Engineer: The target is listed as phosphoribosylglycinamide formyltransferase from the Terrabacteria group, though the chain here may be only one domain of it. The binder is a nanobody, and both chains are numbered sequentially.
Target sequence: MDVKYELKSLIAKKASSLKKVCEILGHRKNEQVSPNNITNKLRRKTIKFEEVQDILDVLDYHIEFVENKR
Starting nanobody: QVQLVESGGSLVQPGGSLRLSCAASGRTLSLRRMGWFRQAPGKEREFVAAINLDMGSTNYADSAKGRFTLSRDNTKNTVYLQMNSLKPDDTAVYYCAAQKRAGRRSSPEYYDYWGQGTQVTVSS

Folding the sequences together gives this model.
């Protein structure tokens, strides 16, 4: 699983853009959220789990942990 | 913290209409989804409708599609459930609920905040 490609796929499914997602996040957090900063974190694989969760919230997705079968 | 207060529940005749309101107060910018569930006596709480507060998309249970409309007033942190063509089977306590994180929209365990409920009764 590659977080960068998964997020790009989900953004496309919602007919949106990273810029639009960051605008929503900025309004929600009352701070600037830079699309370039997020892009750099995705490329460098330094994005935090909580940052991915915030993006997914905007896209109406969430993460579930599923236990492996024996 | 978030508080949810429902209003608008009433007795109506079959075929009638009602509009439910849910006002959210407190840290409402933290909310990702608001929705409505209902519970009839002797039944489990069931999903009715929900709205994603970031993108504005709405989802409905099959029993609500075509009859119920969920909308919101962003300036008042309020969601509305317009219920038309009401049937006796719609008789229930209707609960407003909200999620801090987007989760499964139809699963009550994914909702962090709940109102006290408003009674809707559809009877001749």
């Amino acid at each position: 699983m590659d977080v960068k490609y998964e997020l790009k796929s989900l953004i496309a499914k919602k007919a949106s853009s990273l810029k639009k997602v960051c605008e929503i996040l900025g309004h929600r957090k009352n701070e600037q959220v830079s699309p370039n900063n997020i892009t750099n974190k995705l490329r460098r694989k330094t994005i935090k789990f909580e940052e991915v969760q915030d993006i997914l919230d905007v896209l109406d997705y969430h993460i579930e942990f599923v236990e492996n079968k024996r | 913290q978030v508080q949810l207060v429902e209003s608008g529940g009433s007795l109506v005749q079959p075929g009638g209409s009602l509009r439910l309101s849910c006002a959210a107060s407190g840290r409402t910018l933290s909310l990702r989804r608001m929705g409505w569930f209902r519970q009839a006596p002797g039944k489990e709480r069931e999903f009715v409708a929900a709205i994603n507060l970031d993108m504005g998309s709405t989802n409905y249970a099959d029993s609500a599609k075509g009859r119920f409309t969920l909308s919101r007033d962003n300036t008042k942190n309020t969601v509305y459930l317009q219920m038309n063509s009401l049937k006796p089977d719609d008789t229930a306590v209707y609960y407003c609920a909200a999620q801090k994180r987007a989760g499964r929209r139809s699963s009550p365990e994914y909702y962090d905040y709940w109102g006290q409920g408003t009674q809707v009764t559809v009877s001749s």
What does the site look like?

Analyst: It is mostly helical and strongly acidic. Target residues Glu50, Gln53, Asp54 and Asp57 lie on helices, and Asp60 and Glu64 in loops. Beside them are greasy Ile24, Val58 and Leu59 and basic Lys14, Lys20 and Arg28. All three binding loops (CDRs) of the nanobody reach this surface. Nobody has measured binding here: structures and effects alike come from a structure prediction model.

Engineer: Start in CDR2, where the binder's Ser57 only grazes the target's Asp60. Does Ser57→Thr reduce how well the binder is predicted to hold on?

Analyst: No, the predicted hold is about the same, so the starting design remains the running best. Thr57 makes no steady contact with the target. The original touch was so slight that there was probably little to lose.

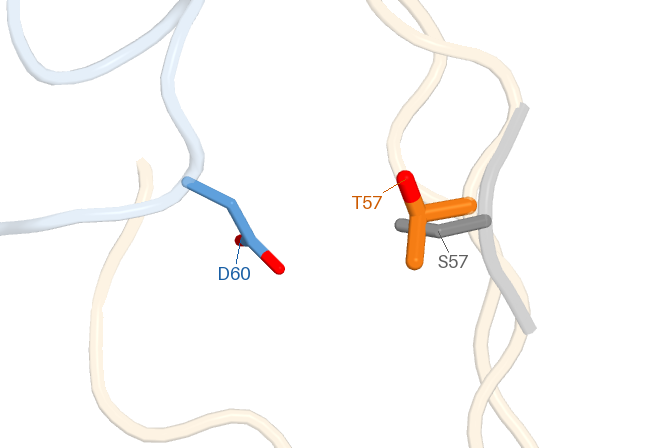
Ser57→Thr near the target's Asp60, with the old side chain gray, the new one orange and the target blue. Each close-up shows one of several predicted models, with close polar atoms joined by dashes; the text counts only contacts that most of the models share.

Engineer: Next, a double replacement in CDR3: Ala102→Asn with Arg104→Tyr. Ala102 packs against the target's Asp57 and hydrogen-bonds to it through its own backbone; Arg104 forms a salt bridge with the target's Glu64. Judge the variant: does predicted binding drop?

Analyst: No, it holds steady, and the running best is unchanged. Asn102 keeps the backbone bond and adds a side-chain hydrogen bond to the backbone of Asp57, while Tyr104 packs on the target's His62. These new contacts may offset the lost salt bridge, but the pair can't be separated.

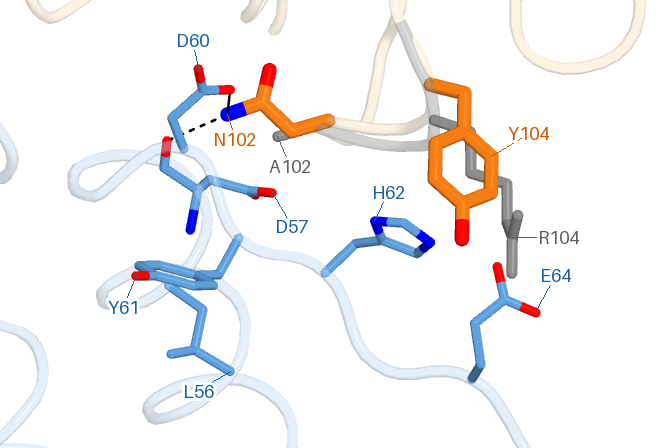
Ala102→Asn and Arg104→Tyr, with target residues Leu56, Asp57, Asp60, Tyr61, His62 and Glu64.

Engineer: In CDR1, Arg33 forms a salt bridge with the target's Asp60. Is the Arg33→Ile variant predicted to be worse at binding than the running best?

Analyst: Yes, worse, so Arg33 stays. The model finds no placement it trusts, which leaves no new contacts to read. Isoleucine carries no charge, so it can't pair with Asp60, and that is the likely cost.

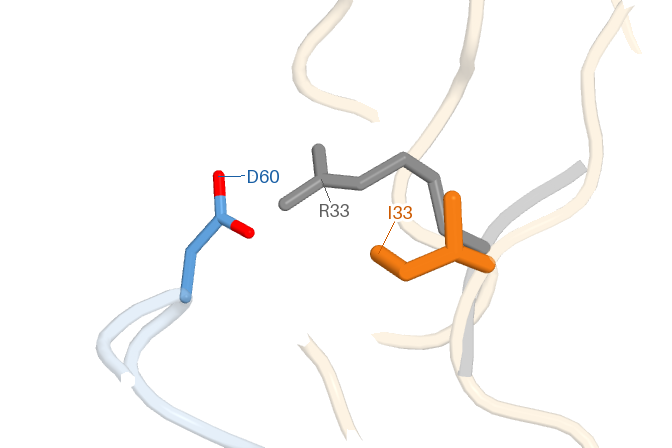
Arg33→Ile beside the target's Asp60.

Engineer: Now Asn52→Ile in CDR2 together with Gly103→Arg in CDR3. Asn52 packs on the target's Asp60 and hydrogen-bonds to it; Gly103 just brushes His62. Label the variant gain, loss or neutral for predicted binding.

Analyst: Loss, and neither replacement is kept. The predicted pose is too uncertain to show what the new side chains do. Isoleucine can't replace the hydrogen bond from Asn52's side chain, but the arginine may be equally to blame.

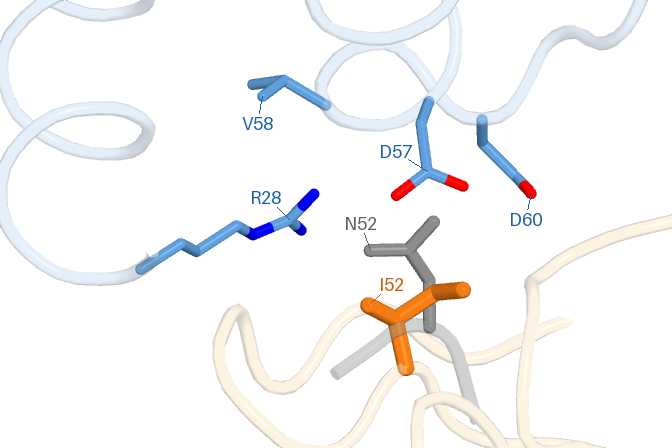
Asn52→Ile, with target residues Arg28, Asp57, Val58 and Asp60.

Engineer: Arg101 in CDR3 packs on the target's Gln53 and Asp57 and forms salt bridges with Asp54 and Asp57. What does Arg101→His do to the predicted affinity?

Analyst: Lowers it, and Arg101 is retained. The complex is no longer modelled with confidence, so His101 has no dependable contacts. Histidine is shorter and often uncharged, which probably suits this acidic patch less well.

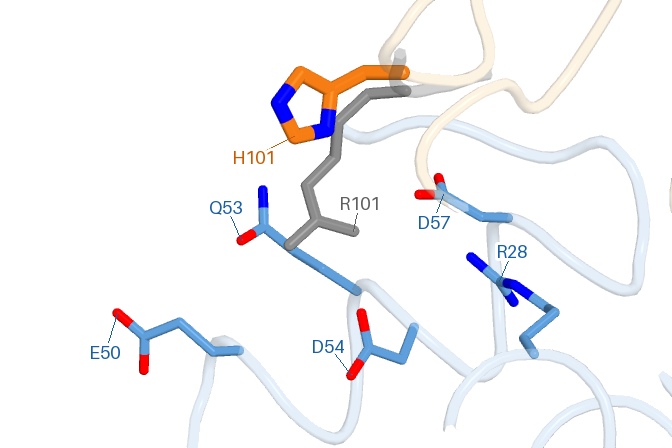
Arg101→His, with target residues Arg28, Glu50, Gln53, Asp54 and Asp57.

Engineer: Same position, same starting contacts, but Arg101→Gly. Does that weaken the predicted hold?

Analyst: Yes, the hold is expected to be weaker, and the running best stands. Again there is no reliable pose. Glycine has no side chain with which to pack or pair with the acids, a plausible reason for the loss.

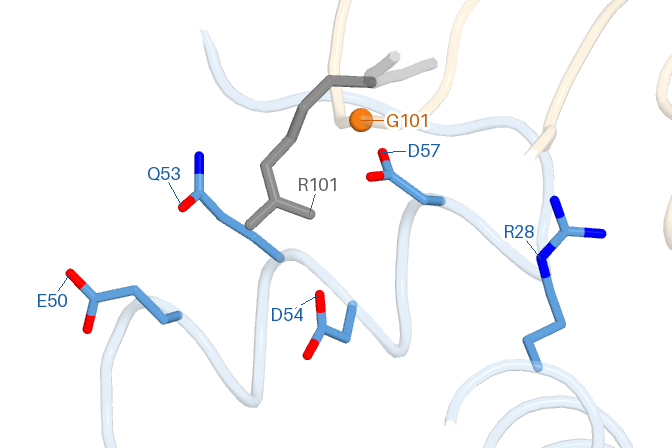
Arg101→Gly, with target residues Arg28, Glu50, Gln53, Asp54 and Asp57.

Engineer: Back to Arg104 and its salt bridge with the target's Glu64. Judge the Arg104→Trp variant, made alone: does predicted binding drop?

Analyst: Yes, it drops, so Arg104 remains. The model gives no trustworthy position for Trp104. Lost charge alone is a doubtful explanation, because Tyr104, alongside Asn102, came out level. Tryptophan's extra bulk may matter more.

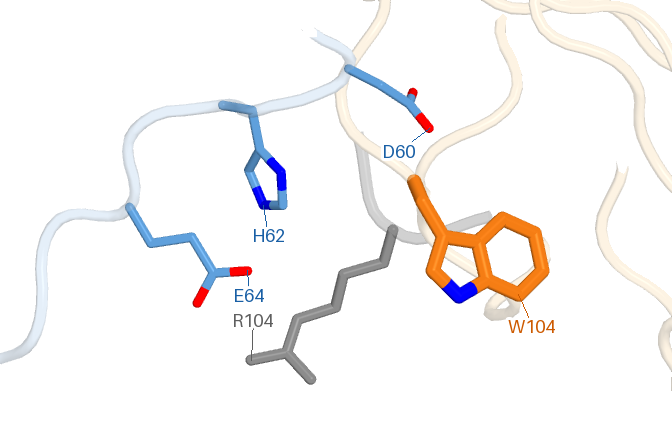
Arg104→Trp, laid onto the earlier design's pose, with target residues Asp60, His62 and Glu64.

Engineer: Arg101 once more, this time as Arg101→Lys, which keeps the positive charge facing the target's Asp54 and Asp57. Is this variant predicted to bind worse than the running best?

Analyst: Yes, worse, and the arginine is kept. No confident arrangement emerges here either. Positive charge by itself seems not to be enough; arginine's broader charged group may be better suited to serving two acids at once.

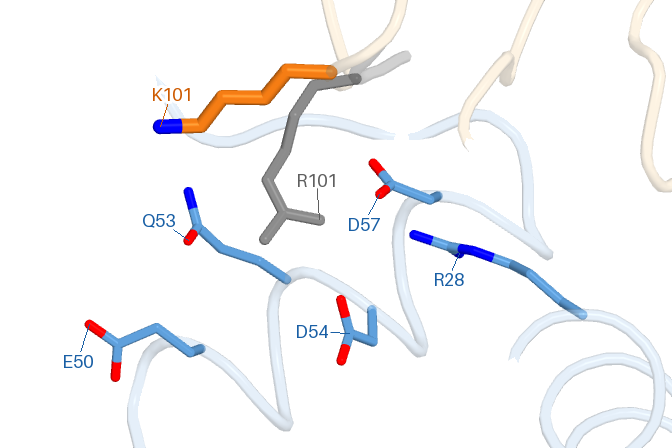
Arg101→Lys, laid onto the earlier design's pose, with target residues Arg28, Glu50, Gln53, Asp54 and Asp57.

Engineer: Return to Ser57, which grazes the target's Asp60, and try Ser57→Tyr. Gain, loss or neutral for predicted binding?

Analyst: Gain, so Tyr57 enters the running best. It packs on the target's Lys14, Leu59 and Asp60, and the binder's Met55 now also reaches Lys20 and Ile24. Tyr110 loses its hydrogen bond to Glu64. The large aromatic ring probably covers surface that serine and threonine are too small to reach.

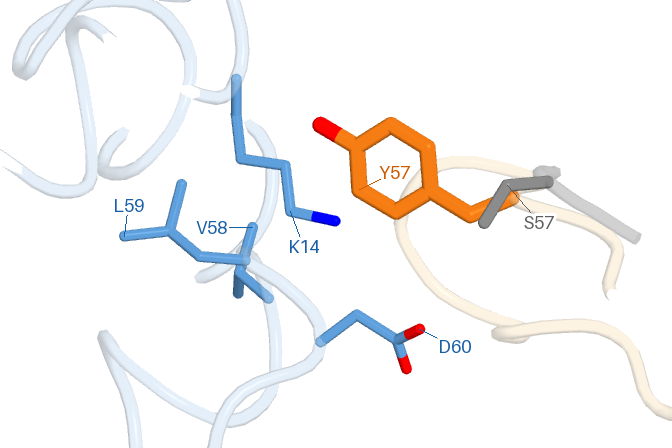
Ser57→Tyr, with target residues Lys14, Val58, Leu59 and Asp60.

Engineer: With Tyr57 in place, look at Arg32 in CDR1. It packs on the target's Arg28 and Asp57 and forms a salt bridge with Asp57, but it also sets like charge against Arg28. What does Arg32→Val do to the predicted affinity?

Analyst: Raises it, and Val32 joins Tyr57 in the running best. Val32 packs on Asp57 alone, so the gain comes despite a lost salt bridge. Relief from the repulsion with Arg28 is a likely reason.

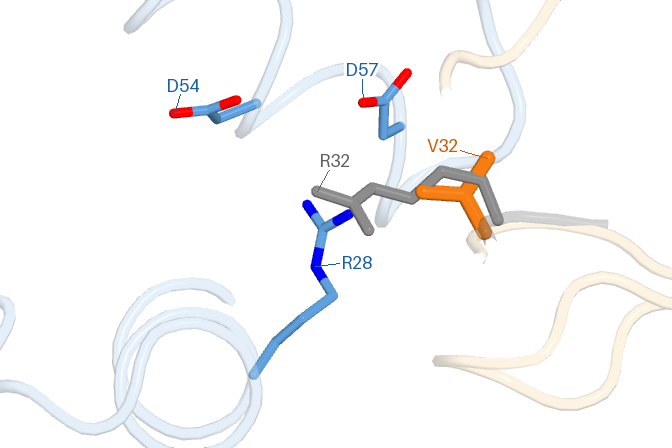
Arg32→Val, with target residues Arg28, Asp54 and Asp57.

Engineer: What if serine goes back in at 57, now beside Val32? Tyr57 packs on the target's Lys14, Leu59 and Asp60. Does Tyr57→Ser loosen the predicted hold?

Analyst: Yes, the hold is reduced in the predictions, so Tyr57 stays. Ser57 makes a hydrogen bond to Asp60, but Met55 loses its packing on Lys20 and Ile24. One polar contact probably doesn't repay the lost aromatic surface.

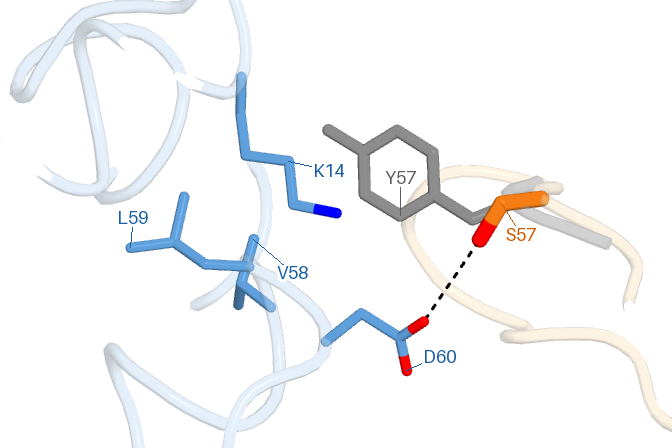
Tyr57→Ser, with target residues Lys14, Val58, Leu59 and Asp60.

Engineer: Leu29 in CDR1 lightly touches the target's His27 and Arg28. Judge Leu29→Trp: does predicted binding drop?

Analyst: No, it holds steady, and Leu29 is left as it was. Trp29 makes only a faint contact with Arg28. Despite its size, the new ring finds little to pack against, which fits the flat result.

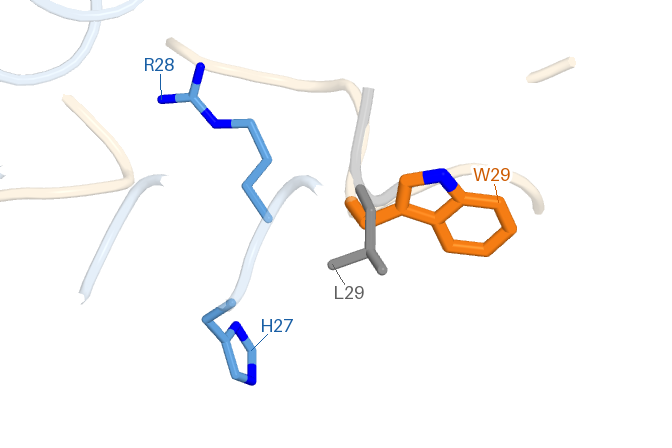
Leu29→Trp, with target residues His27 and Arg28.

Engineer: Arg104 still packs on the target's Glu64 and forms a salt bridge with it. Is the Arg104→Lys variant predicted to be worse than the running best?

Analyst: No, they're comparable, so the running best doesn't change. Lys104 has only light contact with His62 and Glu64, and no salt bridge is modelled. Lysine does keep the positive charge near Glu64, which may be sufficient at this position.

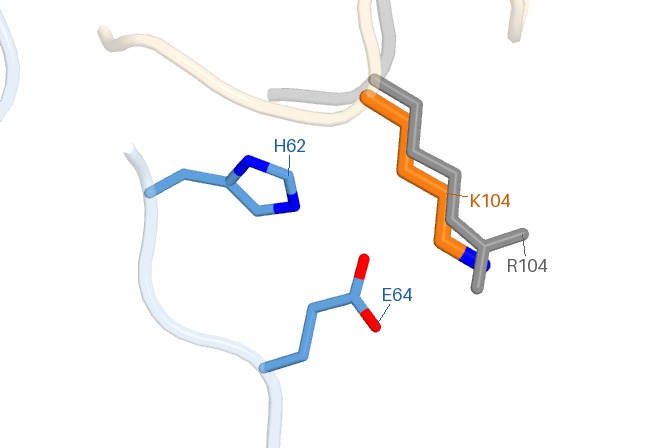
Arg104→Lys, with target residues His62 and Glu64.

Engineer: In CDR2, Asn59 skims the target's Asp60. Label Asn59→Tyr gain, loss or neutral for predicted binding.

Analyst: Neutral, and Asn59 stays. Tyr59 settles on nothing in the target, and Met55 loses its contact with Ile24. An aromatic ring seems to help only where there is surface within its reach.

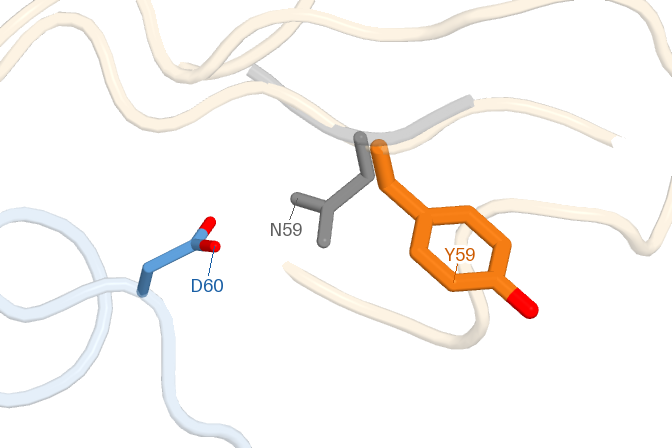
Asn59→Tyr near the target's Asp60.

Engineer: Another pair: Leu29→Ser with Asp54→Gly. Leu29 touches the target's His27 and Arg28 lightly. The binder's own Asp54, in CDR2, packs on the target's Ile24 and Val58 and forms a salt bridge with Arg28. What happens to the predicted affinity?

Analyst: It rises, and both replacements enter the running best. Ser29 and Gly54 make only faint contacts, though Val32 now packs on Arg28. The contacts don't clearly explain a gain that gives up a salt bridge, and nothing shows which replacement is responsible.

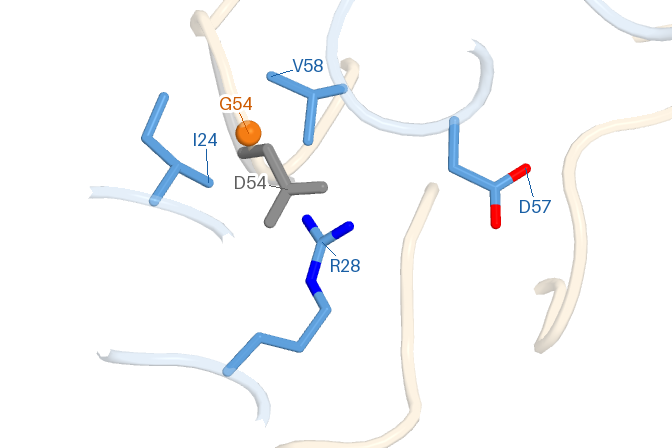
Asp54→Gly in the binder, with target residues Ile24, Arg28, Asp57 and Val58.

Engineer: Gly103 in CDR3 brushes the target's His62. Does Gly103→His reduce the predicted hold?

Analyst: Yes, the hold is predicted to weaken, so Gly103 stays. His103 does pack on His62, but Arg104 loses its salt bridge with Glu64, and Arg105 switches its own from Asp60 to Glu64. The added side chain probably disturbs the neighboring arginines.

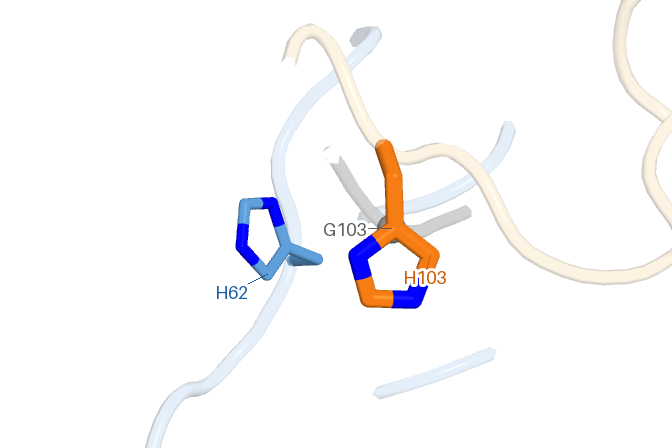
Gly103→His beside the target's His62.

Engineer: Where does that leave the overall best?

Analyst: It is the starting design with Leu29→Ser, Arg32→Val, Asp54→Gly and Ser57→Tyr, predicted to bind far better than the start, with a confidently modelled interface.
Final nanobody: QVQLVESGGSLVQPGGSLRLSCAASGRTSSLVRMGWFRQAPGKEREFVAAINLGMGYTNYADSAKGRFTLSRDNTKNTVYLQMNSLKPDDTAVYYCAAQKRAGRRSSPEYYDYWGQGTQVTVSS

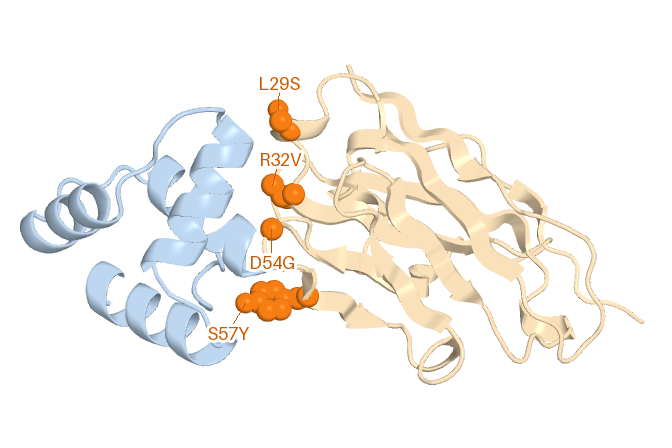
The whole final complex, target pale blue and binder pale orange, with side chains that differ from the start as orange spheres.

Engineer: What does this target want from a binder?

Analyst: The predictions favor arginines aimed at its acids. Arg101 is the most demanding: it pairs with the target's Asp54 and Asp57, and lysine, histidine and glycine all fare worse. Arg33, facing Asp60, does not tolerate isoleucine. Position 104 is looser: lysine is comparable, and so is tyrosine when paired with Asn102, but tryptophan is worse.

In CDR2, the predictions favor a large aromatic at 57, over Lys14, Leu59 and Asp60; serine is worse there in both backgrounds. Met55 adds greasy packing on Lys20, Val21, Ile24 and Val58. Asn52 hydrogen-bonds to Asp60 and is best kept polar, though its only test also changed Gly103.

The things to avoid are positive charge at 32, close to the target's Arg28, where small, greasy valine does better, and a side chain at 103, where histidine alone is worse. Extra bulk at 29 or 59 brings nothing. Ser29 with Gly54 is favored as a pair, for reasons that remain open.